Side-chain changes in a minibinder against a Burkholderiales DUF192 protein

The target was a DUF192 domain-containing protein from Burkholderiales.

Target sequence: MVGVALAPLRLHRALSFKARLLGLHARPRLSPEQGLWLYPCRAVHTFGLAYDIDVVFLDAGLRVLKVHASLGPGRMAFCLRASSVVELHGGYCMGNPYYSNAIRQALVE

Starting binder sequence: MAADPDNMMIPFRAGDHPVTLLRAEPLDLDPDTDDFRRVRFHFITADGRPVTVTVPADDSVVSIADALEAARRTLDA

A model of the two together, with the target as the first chain:
Amino acid sequence: MVGVALAPLRLHRALSFKARLLGLHARPRLSPEQGLWLYPCRAVHTFGLAYDIDVVFLDAGLRVLKVHASLGPGRMAFCLRASSVVELHGGYCMGNPYYSNAIRQALVE
Amino acid sequence: MAADPDNMMIPFRAGDHPVTLLRAEPLDLDPDTDDFRRVRFHFITADGRPVTVTVPADDSVVSIADALEAARRTLDA
């Protein structure tokens, strides 16, 4: 059992080209315990968003390569070694220090 | 949102100039850290004029506003 009492993270999967391209625009704004997993993906942008998100780049083993906490609108971020990306509610990672475990848990279910 | 940096096709405005972003290309890759310091943006105008600008990256993040301002300066020159 993890020693911190947190709500389980739920990740929606954006696996098709259209779902990855539309990203957060294709759905209602996520609650703080929801996220979007983009696969395959090594670059993201926040064009047209009106709020910050957290961006987590993952390798093929779902290990964290890079994190951009509270990435603002009108930005583009790259991680050339990434296999996938998780987009989270802005501030999630700072508020949930075990975010890497939460991400892996959400993806293996 | 996922980006395919080799095929983006996203409309913007560089000042009064309508442009389409075609691709974005990280430069100066550091093989030890996998970071890069600049990104080259490839735009095309409505009448087919290619415009290429390079802007600095900070921690592998770039601002489209910086790219569009650089494109505006090129088109106004």

All structures and binding changes described here came from computation on predicted interfaces, and none was measured.

The first round made the binder change R38K, and predicted affinity stayed level with that of the starting design, which remained the parent sequence. Neither residue at this strand position made steady contact with the target. Binder D59 lost its salt bridge to target K66 at no apparent cost.

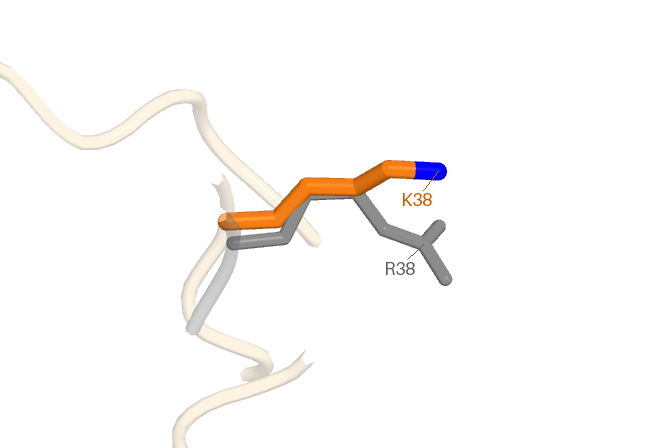
R38K, with no target residue near enough to draw; in the close-ups, old side chains are gray, new ones orange and target residues blue. These views use one predicted model apiece and draw its polar contacts as dashes; the text goes by what most predictions agree on, which may be fewer bonds.

With A24M, the interface was predicted to bind worse, and the change was dropped. Both residues packed against target M76 from a binder strand, but contacts from binder A3 to target V44 and binder S63 to target R75 disappeared. The longer side chain may have nudged the surfaces apart.

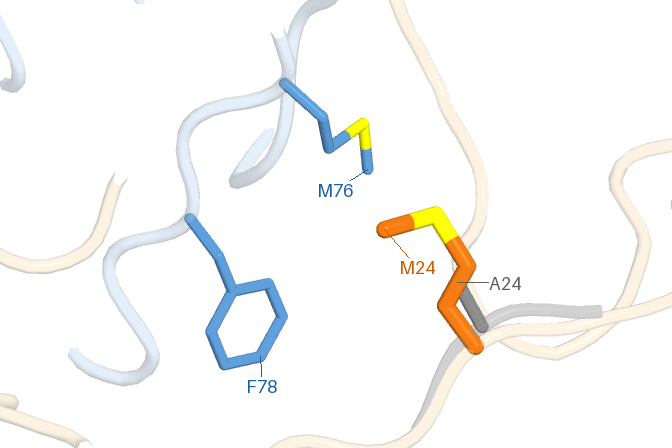
A24M with target M76 and F78.

The change A3V was expected to decrease affinity and was not kept. In the binder's N-terminal loop, alanine had packed on target A43 and V44 and formed a backbone hydrogen bond with A43. Valine extended the packing to target H45 but lost that bond, suggesting that extra bulk kept the backbones from meeting.

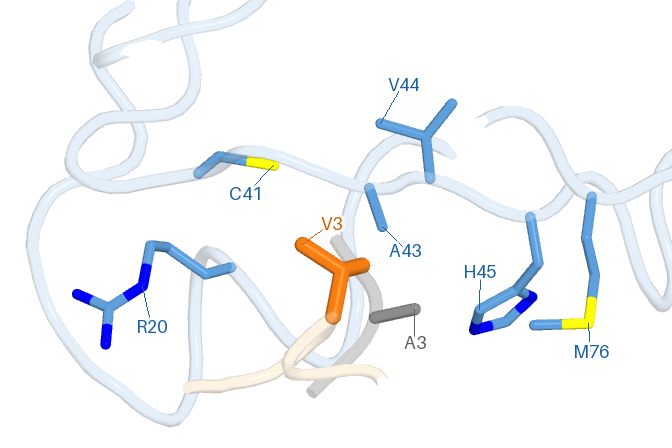
A3V with target R20, C41, A43, V44, H45 and M76.

For V62Y, predicted affinity fell sharply relative to the parent sequence. Tyrosine preserved this strand's backbone hydrogen bond to target M76 and added packing there. However, binder A3, A24 and V39 lost their packing on target V44, M76 and F78, respectively. The ring probably needed more room than the site offered, and valine was retained.

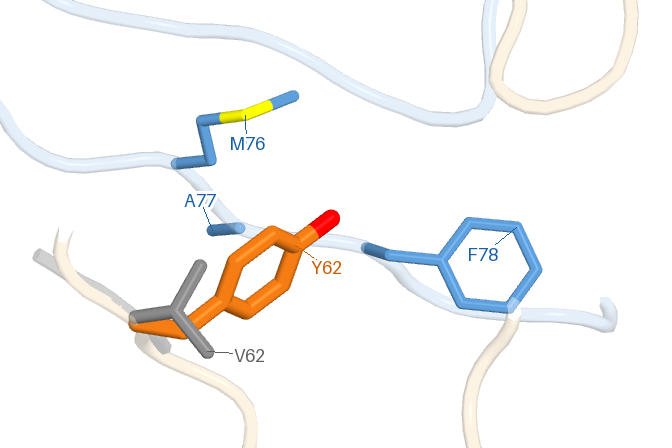
V62Y with target M76, A77 and F78.

Combining A2D and D59Q gave an interface predicted to bind no differently, and neither was adopted. Binder D2 kept alanine's backbone bond and packing with target R20, adding a salt bridge to it and contact with target C41. Binder Q59 gave up the salt bridge to target K66 and only grazed target H68. These loop changes may have offset each other, or both mattered little.

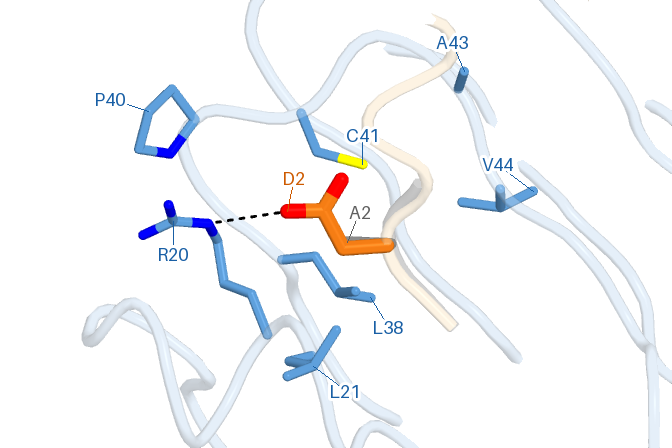
A2D with target R20, L21, L38, P40, C41, A43 and V44.

Together, S60F and I64Y were expected to decrease affinity greatly and were discarded. Binder S60, in a loop, had hydrogen-bonded to target K66 and the backbone of F78. Binder I64, in a helix, had packed on target F47 and G74 and bonded to the G74 backbone. The variant could not be placed reliably on the target; crowding by either ring was plausible.

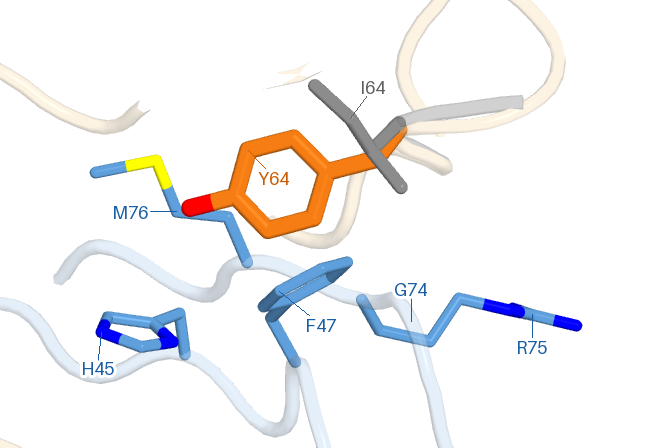
I64Y with target H45, F47, G74, R75 and M76.

For M8L, predicted affinity held steady, leaving the parent sequence in place. Leucine packed on target M76 from the binder's N-terminal loop as methionine had, so either hydrophobic side chain appeared adequate.

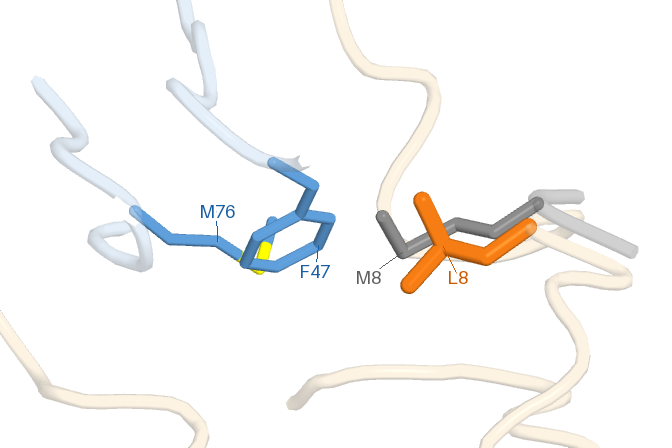
M8L with target F47 and M76.

With M1V and D59M, the interface was predicted to bind far worse, and both were dropped. Binder M1 had packed on target L22, G23, H25 and H45, with backbone hydrogen bonds to H45 and E87. No dependable bound structure emerged for the variant. Since binder D59 had already lost its salt bridge without penalty, the short, branched valine was the likelier cause, though it was not tested alone.

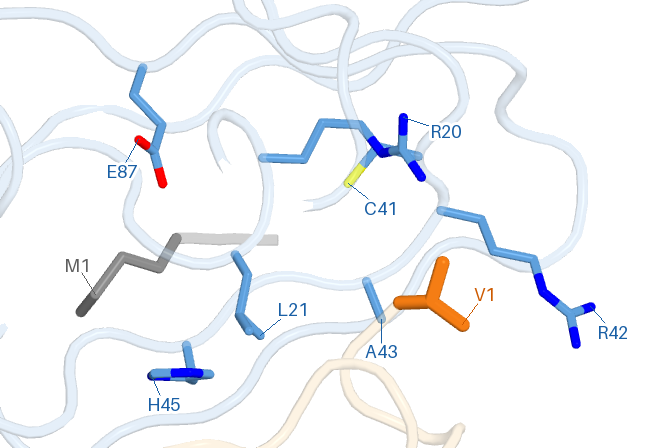
M1V, with the variant laid onto the earlier design's pose, and target R20, L21, C41, R42, A43, H45 and E87.

Shortening a helix residue through I64V was expected to decrease affinity, so isoleucine stayed. Valine kept the contacts with target F47 and G74 and also touched target M76. Elsewhere, binder D6 gained a salt bridge to target R42 while binder A3 lost target V44. The contacts gave no clear explanation, although isoleucine may have filled the space beside target F47 more completely.

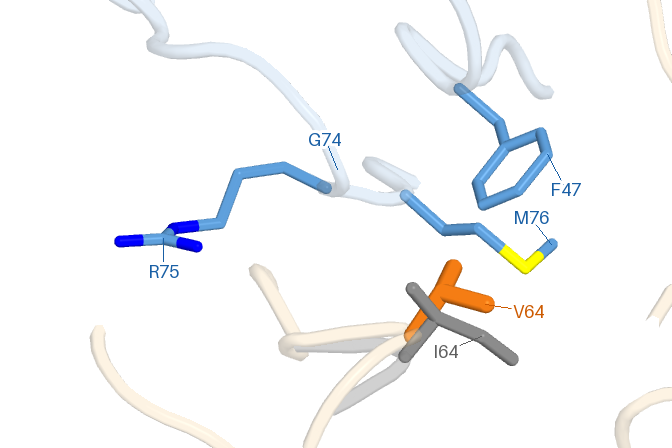
I64V with target F47, G74, R75 and M76.

For V62S, predicted affinity dropped steeply, and the change was set aside. The backbone bond to target M76 survived, but binder A3 and S63 lost their packing on target V44 and R75. With both serine and tyrosine unfavorable, the position seemed to need a compact, hydrophobic residue. Valine's preference for strands may also have helped hold the backbone in shape.

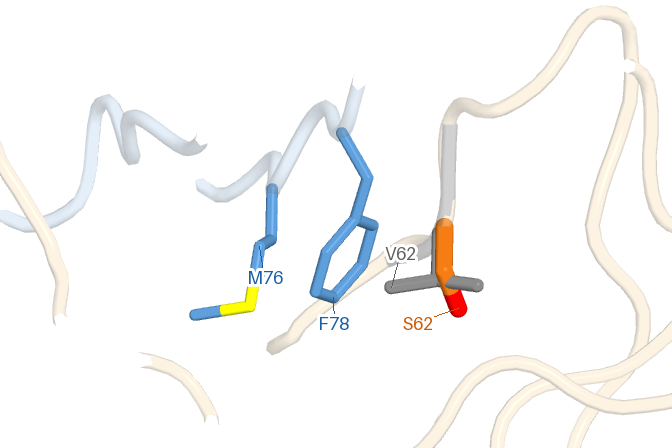
V62S with target M76 and F78.

The pair V61A and V62Y was predicted to bind much worse and was not retained. Binder V61 had packed on target H68, L71 and R75, next to the backbone bond between binder V62 and target M76. The variant's position on the target was uncertain. V62Y alone had carried a large penalty, so the effect of alanine could not be judged.

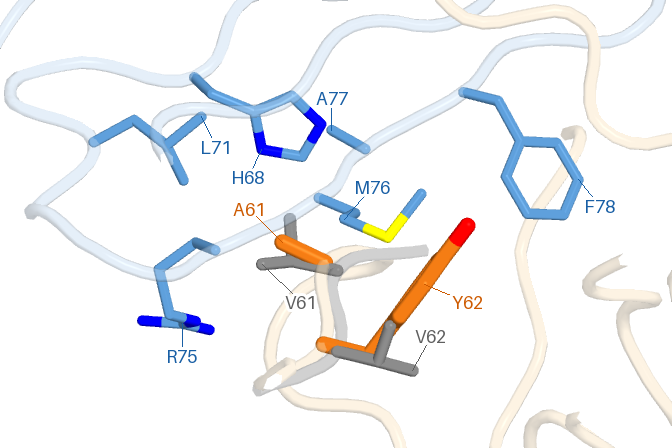
V61A and V62Y with target H68, L71, R75, M76, A77 and F78.

Introducing A3L and D35W was expected to lower affinity, and the parent sequence stood. Binder L3 held none of alanine's contacts with target A43 and V44, while W35, in another loop, replaced a salt bridge to target K66 with a glancing touch. Binder A24 and V39 also lost their packing. The result echoed A3V, but tryptophan could have contributed.

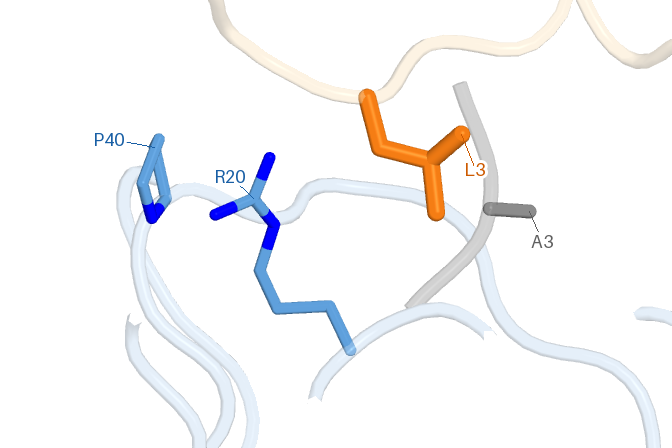
A3L, with the old binder laid onto the new pose, and target R20 and P40.

For M1Q, predicted affinity was essentially unchanged, and methionine was kept. Glutamine preserved the backbone bonds to target H45 and E87 and the packing on L22, H25 and H45, exchanging contact with target G23 for a hydrogen bond to H25. A long, flexible side chain thus seemed sufficient here, even with a polar tip.

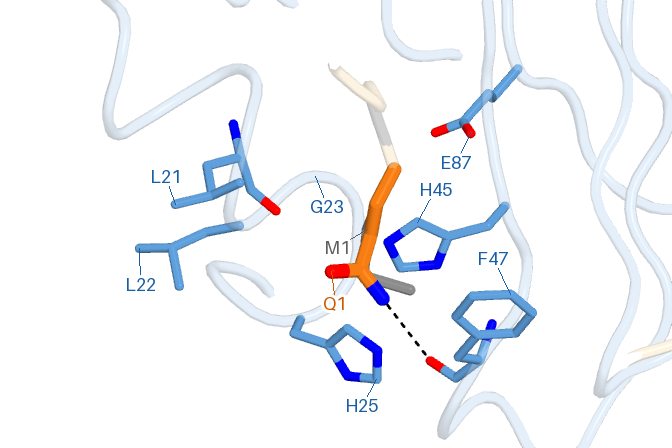
M1Q with target L21, L22, G23, H25, H45, F47 and E87.

With P5M, the interface was predicted to bind about as well as before, and the change was not adopted. Methionine packed on target A43 and F78 just as proline had, suggesting that this binder loop did not depend on the rigid ring.

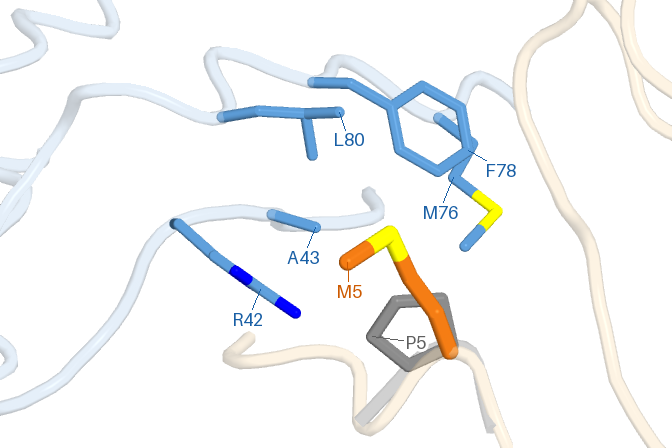
P5M with target R42, A43, M76, F78 and L80.

The change V61W was expected to leave affinity where it was, and valine remained. Tryptophan packed on the same target residues, H68, L71 and R75, while small gains and losses occurred nearby. Adjacent side chains in a strand point in opposite directions, which may explain why binder position 61 accepted a large ring when position 62 did not.

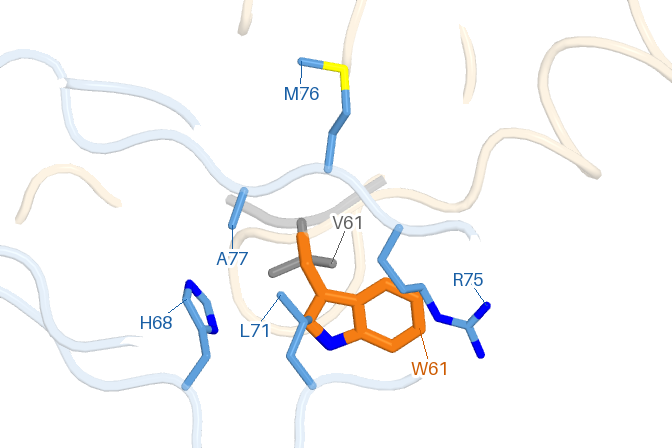
V61W with target H68, L71, R75, M76 and A77.

For L29I, predicted affinity rose, and the variant became the parent sequence. Leucine in this binder loop had scarcely reached target L80, whereas isoleucine packed against it. Binder V62 also gained packing on target M76. Branching closer to the backbone probably placed the same hydrophobic volume nearer the target.

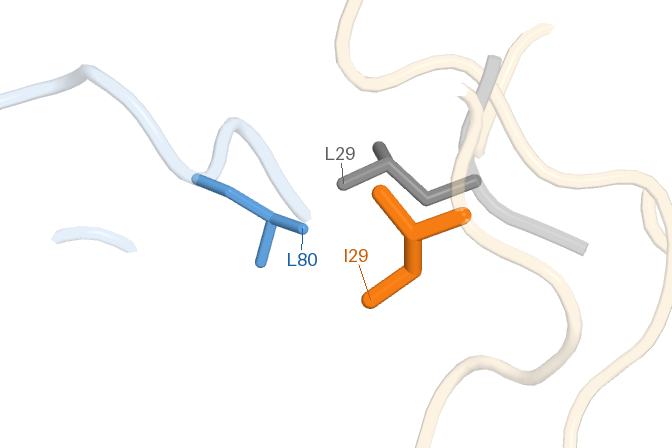
L29I with target L80.

With S60A, the interface was predicted to bind better, and this change joined L29I in the parent sequence. Both residues made the backbone hydrogen bond to target F78, so the contacts did not account for the gain. Serine was by then no longer bonded to target K66, and removing an unpartnered hydroxyl may have eased burial of the loop.

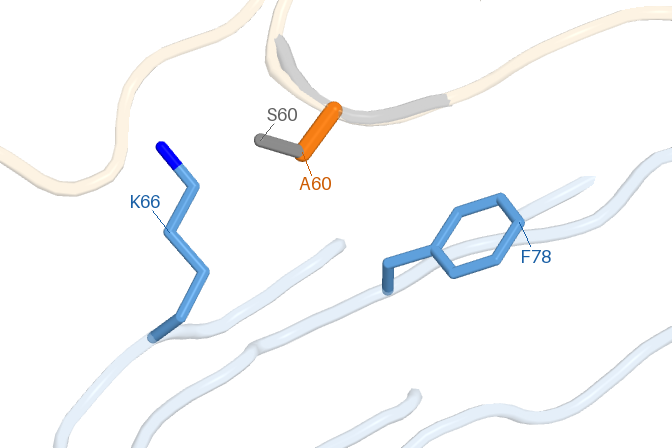
S60A with target K66 and F78.

Adding D4S and F36P was expected to increase affinity, and both were carried forward. Binder position 4 had no steady target contact before or after, and P36 packed on target F78 as phenylalanine had. Binder A3 reached target M76, D59 reached target H68, and D35 regained a salt bridge to target K66, while P5 lost its packing. Altered loop shapes may have seated the binder better, but neither change could be credited individually.

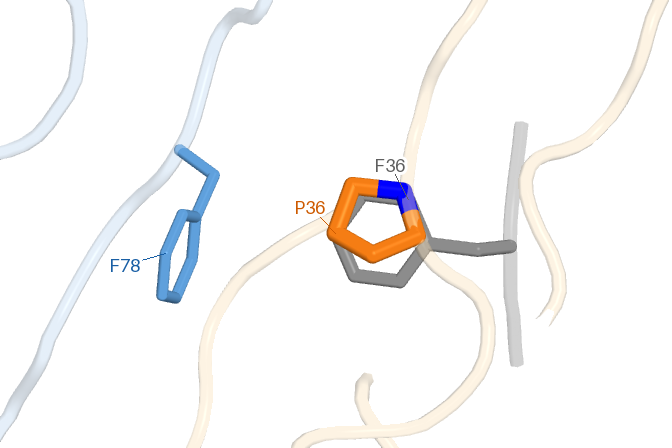
F36P with target F78.

For I29M combined with V62Y, predicted affinity fell far below that of the parent sequence, and neither was kept. Binder M29 still packed on target L80. Y62 retained its backbone bond but moved its packing from target M76 to F78, and binder A3 lost M76 too. Given its earlier effect alone, tyrosine was the probable cause.

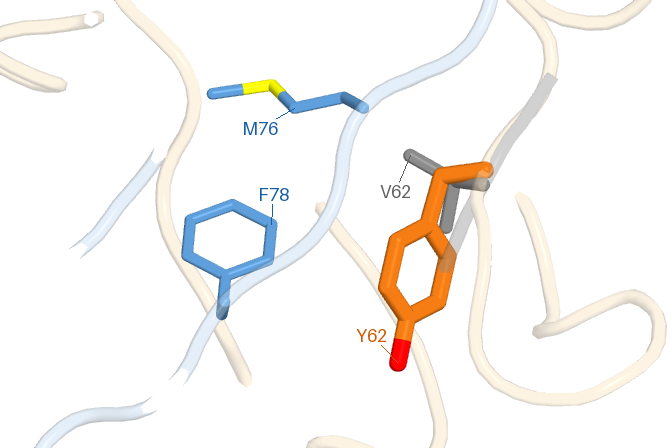
V62Y with target M76 and F78.

The best design overall carried D4S, L29I, F36P and S60A. It was predicted to bind far better than the starting design, with a confidently modelled interface.

Final binder sequence: MAASPDNMMIPFRAGDHPVTLLRAEPLDIDPDTDDPRRVRFHFITADGRPVTVTVPADDAVVSIADALEAARRTLDA

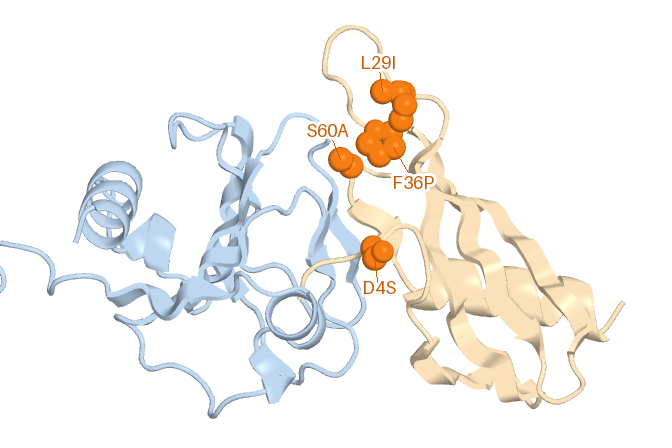
The whole final complex, with the target pale blue, the binder pale orange and side chains that differ from the start as orange spheres.

Overall, the predictions favored a binder that met the target backbone in two regions. Binder positions 60, 62 and 64 hydrogen-bonded to target F78, M76 and G74, and did best with alanine, valine and isoleucine, respectively. Binder positions 1 to 3 bonded to target H45, R20 and A43, with a long, flexible side chain suiting position 1 and alanine suiting position 3. Around these anchors, the favored design covered target F47 with binder I10, F12 and I64, target M76 with M8 and a small A24, target F78 with P26, P36 and V39, and target L80 with I29.

Binder positions 5, 8, 38 and 61 tolerated the alternatives tried. Acidic residues faced target K66 and R81, although the salt bridge from binder D59 appeared dispensable. The predictions argued against added bulk at binder positions 3 and 24, shortening I64, and above all replacing V62 with either a large aromatic or a small polar residue.